Engineer: The target is a DUF488 domain-containing protein from Candidatus Bipolaricaulota, possibly just one domain of it.

Target sequence: MALRQTYLSMKSKLPPGAETVLVMRGRGNDDLAPAEELFHEFSELKGEFVPGCGYPSAIHYAWEKSDYERRFRSQIRANPRALARLKELADRATTRDIFLICYEGEDKPCHRHLLLEIAQEEFGAIVDPRPFRPAGDPNSP

Starting 65-residue minibinder: QHHHLFRRRADLSPREQEADRELEQVLLRNGYDEEIVAAATRRILGVSAKTAYRYVDYLRLRVPQ

Folding the sequences together gives this model.
């Protein structure tokens, strides 16, 4: 049992009884989503992306140019409500798999991965960051 | 100029309502993938990349999963 991650289009393939937590803005867990300033700057930067500029996608470009990883980690660690929510999830993940979910697939950076790292670092959470693979997937061990 | 696109569908022109309906379906069919939806938004609405990404953000917030 662990705190885990996946993305929205994989949600329907999760096993019965898996707990899901939507961590994108506007879905009930906004303390675990990027704050408005970072969110809007990230959105603006995606619109400035030019294919061929040396980044694989608009998301990779905006992630790097906004300094997203540092800013998001700082946001979470400075917010007692976010830390309390992560601790609650970490404690519950000892008895069930809990999947943090946002939109981006496994090939793009996403704040859900940072949340797993923070939960482990701050609360000793048992985390499993590996991509979820449905039963019968030939790449599943 | 494109500020009106972020209003309720019923408040848009009939052409804009049809485009919004189509883009919602593109969003749902493609697992809320922003690159696909932004490209479709640019094609269907004729807007800039910046406006298209803002519209995807708007659709993602508006459309339940």
């Amino acid at each position: 049992m662990a705190l885990r991650q996946t993305y929205l289009s994989m949600k329907s393939k999760l096993p019965p009884g898996a707990e899901t937590v939507l961590v994108m803005r506007g879905r009930g867990n906004d303390d675990l989503a990027p704050a408005e300033e970072l969110f809007h700057e990230f959105s603006e930067l995606k619109g400035e992306f030019v294919p061929g500029c040396g980044y694989p996608s608009a998301i990779h470009y905006a992630w790097e140019k906004s300094d997203y990883e540092r800013r998001f980690r700082s946001q979470i660690r400075a917010n007692p409500r976010a830390l309390a929510r992560l601790k609650e999830l970490a404690d519950r993940a000892t008895t069930r798999d809990i999947f943090l979910i946002c939109y981006e697939g496994e090939d793009k950076p996403c704040h859900r991965h940072l949340l797993l790292e923070i939960a482990q670092e701050e609360f000793g959470a048992i985390v499993d960051p590996r991509p979820f693979r449905p039963a019968g997937d030939p790449n599943s061990p | 100029q494109h500020h009106h696109l972020f209003r309720r569908r019923a408040d848009l022109s009939p052409r804009e309502q049809e485009a919004d309906r189509e883009l919602e379906q593109v969003l749902l069919r493609n697992g809320y993938d922003e690159e696909i939806v932004a490209a479709a938004t640019r094609r269907i609405l004729g807007v800039s990349a910046k406006t298209a990404y803002r519209y995807v953000d708007y659709l993602r917030l508006r459309v339940p999963q």

Where is the site?

Analyst: It spans the target's helical residues L8, S9, F39, H40, S43, E44, K46, G47, A58 and I59, and its loop residues R25, R27, Y103 and E104. Every structure here, and every gain, loss or tie, is computed rather than measured.

Engineer: What does Y32→D + R60→H + P64→A do to the binder?

Analyst: Loop residue Y32 rests on target L8 and Y103, and P64 grazes target R27. R60, in helix 3, contacts target Y103 and R27 and forms a salt bridge with target E104. Predicted affinity is much lower, with no reliable pose. Lost aromatic packing and a lost charge pair are both plausible causes.

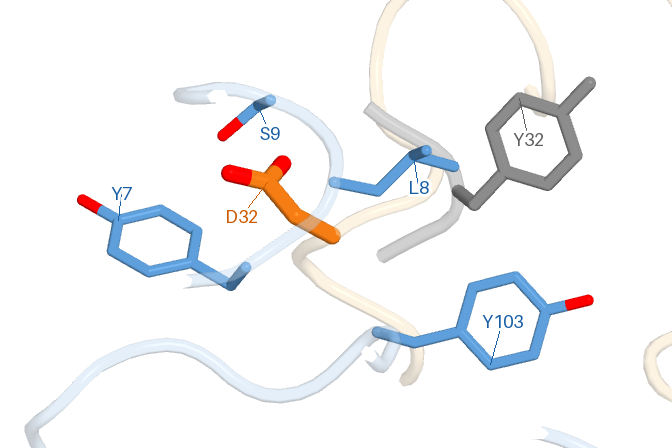
Y32→D overlaid on the earlier pose near target L8 and Y103, with the old side chain gray, the new orange and target residues blue. The close-ups each come from a single predicted structure, whose polar contacts are dashed; a bond that most other predictions lack is treated as absent in the text.

Engineer: And E18→A + G31→N + L61→I?

Analyst: E18 has no steady partner, G31 skims target S9, and L61 in helix 3 lies against target R25. The set is predicted to be beneficial and becomes the running best. N31 packs on target S9, while I61 reaches target F39 and keeps a backbone hydrogen bond to target R27. Either new contact could help.

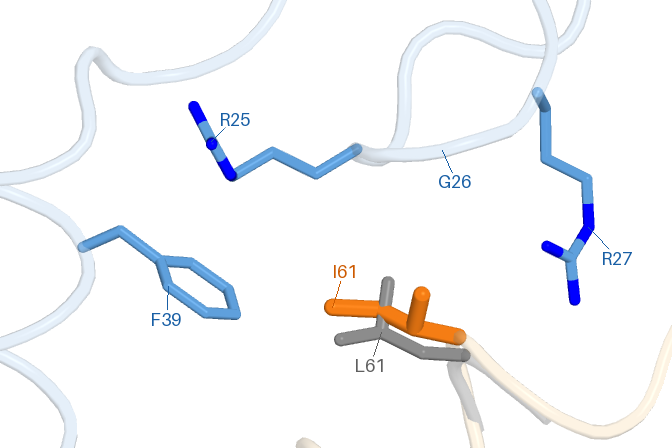
L61→I beside target R25, R27 and F39.

Engineer: What about E34→D + K50→W + R54→N?

Analyst: E34, in helix 2, pairs with target K46 and touches target I59. In helix 3, K50 meets target G47 and E48, while R54 brushes target H40, S43 and E44. The combination is predicted to be strongly deleterious. No dependable pose emerges; perhaps tryptophan is too bulky there.

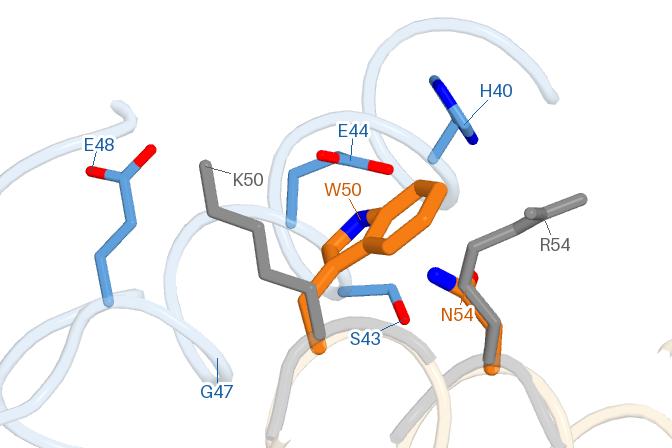
K50→W + R54→N overlaid on the earlier pose near target H40, E44, G47 and E48.

Engineer: How does E34→L + A49→S fare?

Analyst: E34 holds its salt bridge to target K46, and A49 in helix 3 sits on target G47. This step is predicted to be neutral, so the running best stands. L34 retains only target I59, and S49 has no steady contact. The bridge appears dispensable here, possibly offset by hydrophobic packing.

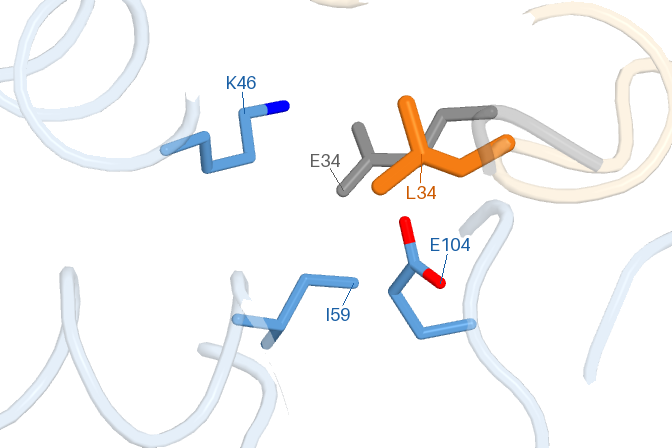
E34→L among target K46, I59 and E104.

Engineer: And A10→R + R60→L?

Analyst: A10 lies in a loop off the interface; R60 pairs with target E104. Predicted affinity is far lower. R10 finds no partner, and L60 keeps target Y103 and R27 but loses the salt bridge. That suggests position 60 prefers arginine, though R10 could contribute.

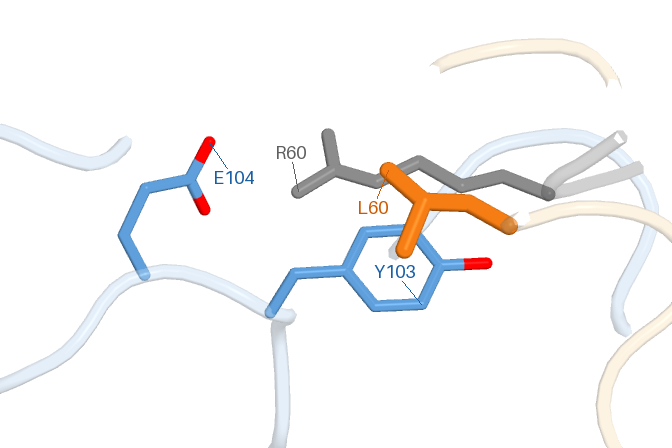
R60→L beside target Y103 and E104.

Engineer: What happens with D11→G + R54→L?

Analyst: D11 has no lasting target contact, and R54 only skirts the helix carrying target H40 and E44. Predicted affinity is higher, and both replacements carry forward. L54 packs on those target residues, although binder D57 loses its salt bridge to target K46. A compact hydrophobic side chain probably settles better here, but G11 may also matter.

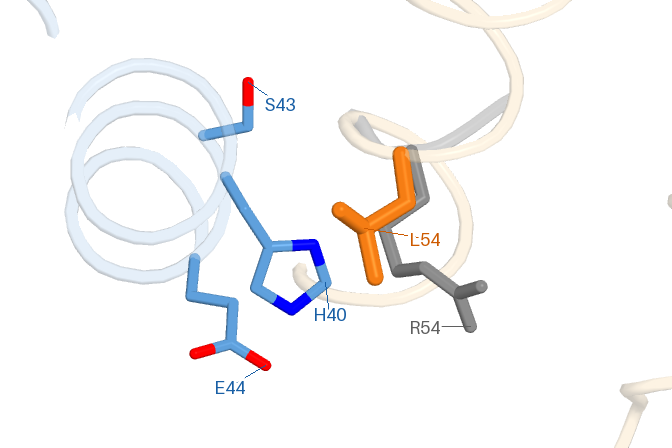
R54→L near target H40, S43 and E44.

Engineer: And N31→R + A49→N + V63→W?

Analyst: N31 touches target S9, A49 touches target G47, and loop residue V63 makes a backbone hydrogen bond to target R27. Together they are predicted to be highly deleterious. The pose becomes uncertain. Each side chain grows, so crowding is a possible cause.

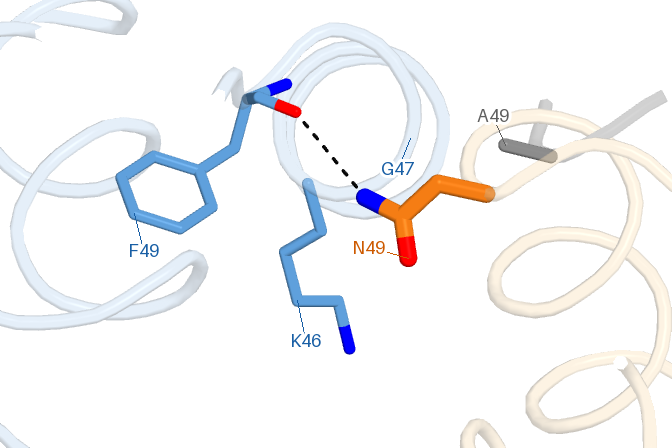
A49→N near target K46, G47 and F49.

Engineer: What of E34→Y + L54→M?

Analyst: E34 pairs with target K46, and L54 covers target H40 and E44. Predicted affinity comes out much lower. Y34 touches target K46 and I59 without a charge pair, and M54 loses H40. Since the L34 variant managed without the bridge, tyrosine's bulk or methionine's fit seems likelier to matter.

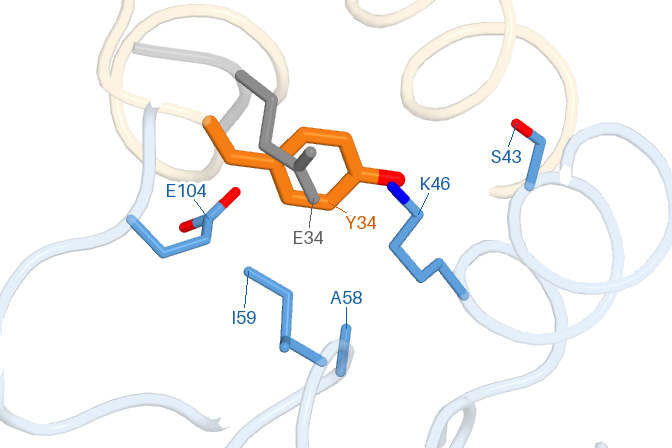
E34→Y near target K46, I59 and E104.

Engineer: And N31→W + L54→N?

Analyst: N31 leans on target S9, and L54 on target H40 and E44. This pair is predicted to be severely deleterious. W31 takes over target L8 and Y103, displacing binder Y32, while N54 hardly reaches the target. Both the rearranged loop and the lost leucine packing may be costly.

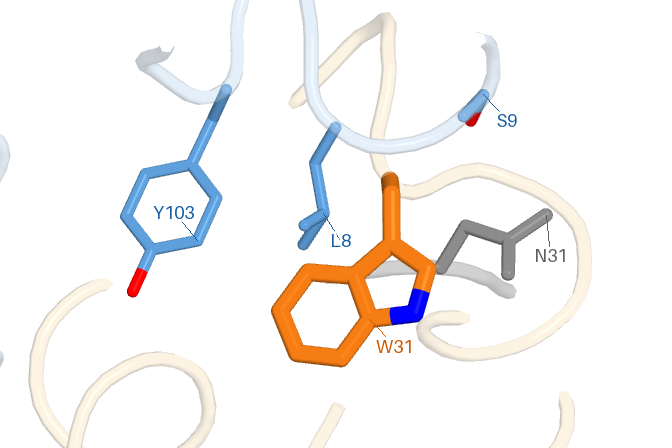
N31→W among target L8, S9 and Y103.

Engineer: What does K50→N + R60→E give?

Analyst: K50 now lies against target E44, and R60 pairs with target E104. The result is a far lower predicted affinity and no trustworthy pose. Two positive charges vanish beside acidic residues, and E60 would probably repel target E104.

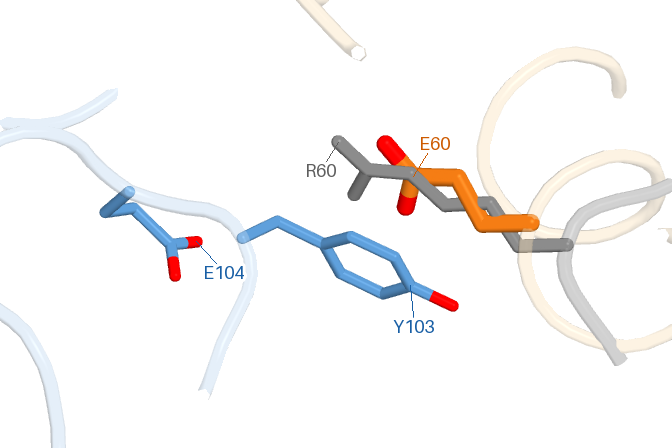
R60→E beside target Y103 and E104.

Engineer: And A18→E + N31→G + I61→F?

Analyst: A18 is off the interface, N31 meets target S9, and I61 now packs on both target R25 and F39. Predicted affinity is markedly lower. E18 contacts nothing steadily, G31 only skims S9, and F61 keeps just its backbone bond to target R27. The ring may fit poorly, though the two reversions confound that reading.

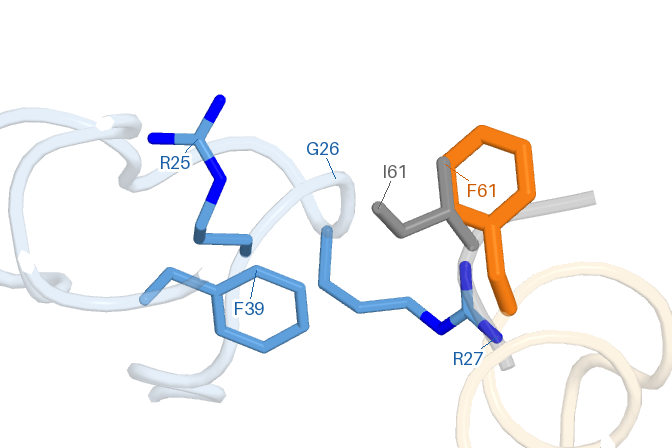
I61→F near target R25, R27 and F39.

Engineer: How about E34→R + R60→L?

Analyst: E34 pairs with target K46, and R60 with target E104. The step is predicted to be strongly deleterious. R34 takes up the bridge to E104 but sits near positive K46 and loses target I59; L60 stays on target Y103. Supplying the charge from position 34 seems a poor substitute.

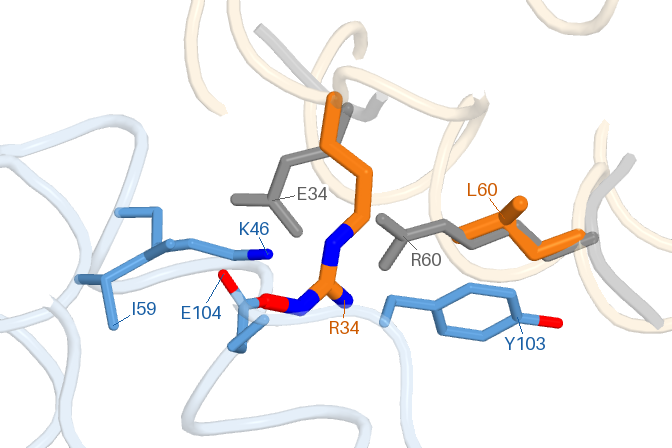
E34→R + R60→L around target K46, I59, Y103 and E104.

Engineer: And K50→Q + D57→T?

Analyst: K50 touches target E44. D57, in helix 3, rests on target F39 and hydrogen-bonds to target S43. Predicted affinity is much lower, and the binder has no clear placement. Threonine may miss that bond or strain the helix, and glutamine lacks lysine's charge.

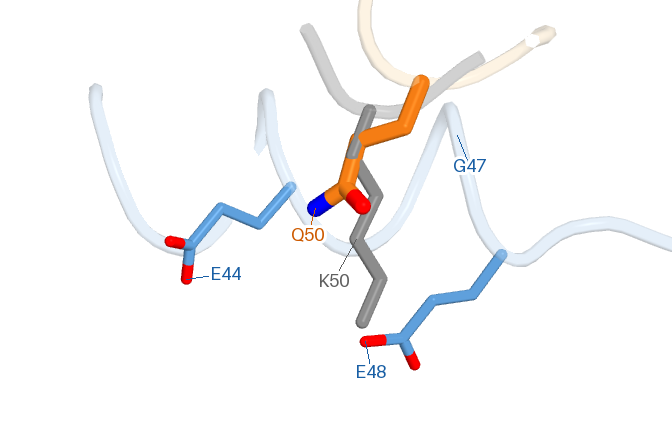
K50→Q near target E44, G47 and E48.

Engineer: What about D57→H + R60→L?

Analyst: D57 engages target F39 and S43, and R60 engages target Y103 and E104. These replacements are predicted to be very deleterious, leaving no convincing pose. The other L60 variants kept one, which suggests histidine adds its own disruption.

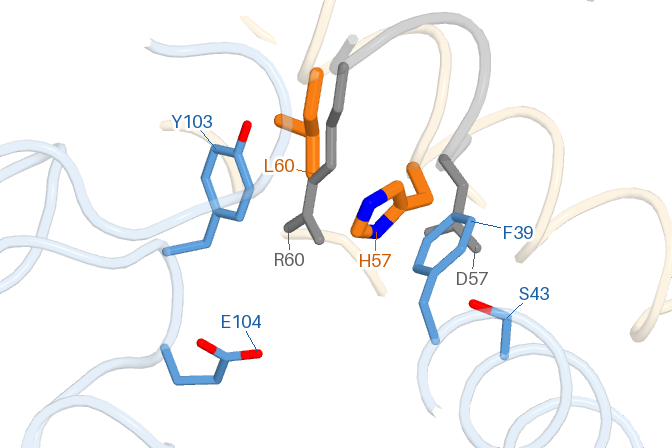
D57→H + R60→L near target F39, S43, Y103 and E104.

Engineer: And Y53→E + V63→A?

Analyst: Y53, in helix 3, lies across target K46 and G47, and V63 bonds through its backbone to target R27. Predicted affinity ends up far lower, with the pose unresolved. Alanine could still make a backbone bond, so losing the aromatic ring is the likelier cause.

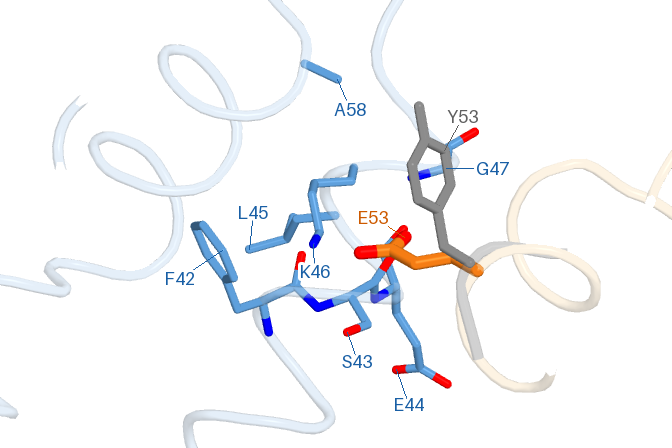
Y53→E overlaid on the earlier pose near target K46, G47 and A58.

Engineer: What does R29→D + E34→D do?

Analyst: R29, in helix 1, has no steady partner; E34 contacts target K46 and I59. This is predicted to be beneficial and becomes the running best. D34 keeps both partners, D29 gains none, and binder R60 loses its bridge to target E104. The contacts don't explain the gain. They do suggest that R60 offers more than that bridge, and that D34's earlier showing owed more to W50 or N54.

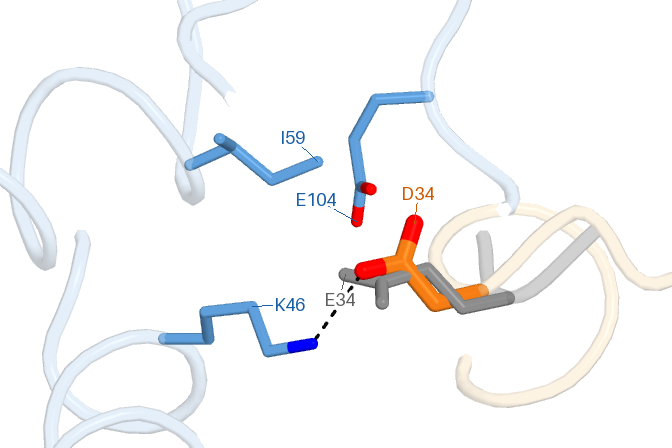
E34→D among target K46, I59 and E104.

Engineer: Which design is best overall?

Analyst: That last one, with much higher predicted affinity than the start and a confidently modelled interface. It carries D11→G + E18→A + R29→D + G31→N + E34→D + R54→L + L61→I.

Final sequence: QHHHLFRRRAGLSPREQAADRELEQVLLDNNYDDEIVAAATRRILGVSAKTAYLYVDYLRIRVPQ

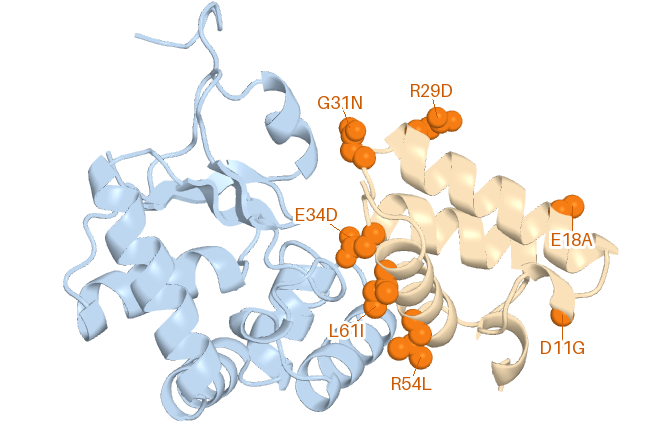
The final complex, with the target pale blue, the binder pale orange and side chains that differ from the start as orange spheres.

Engineer: So what does this target want?

Analyst: No replacement was made alone, so individual roles are inferred. Along binder helix 3, the predictions favor small A49 and aromatic Y53 over target G47, positive K50 by target E44, and branched hydrophobic L54 and I61 against target H40 and F39, respectively. They also favor D57 bonding to target S43 and long, positive R60 along target Y103.

Elsewhere, they favor modest, polar N31 at target S9, aromatic Y32 on target L8 and Y103, and an acid at 34 facing target K46, though leucine seems tolerated. Backbone bonds from binder positions 60, 61 and 63 hold target R27. They disfavor large rings at 31, 34, 50 and 61, reversed charges at 34 and 60, and giving up Y32, Y53, D57 or R60.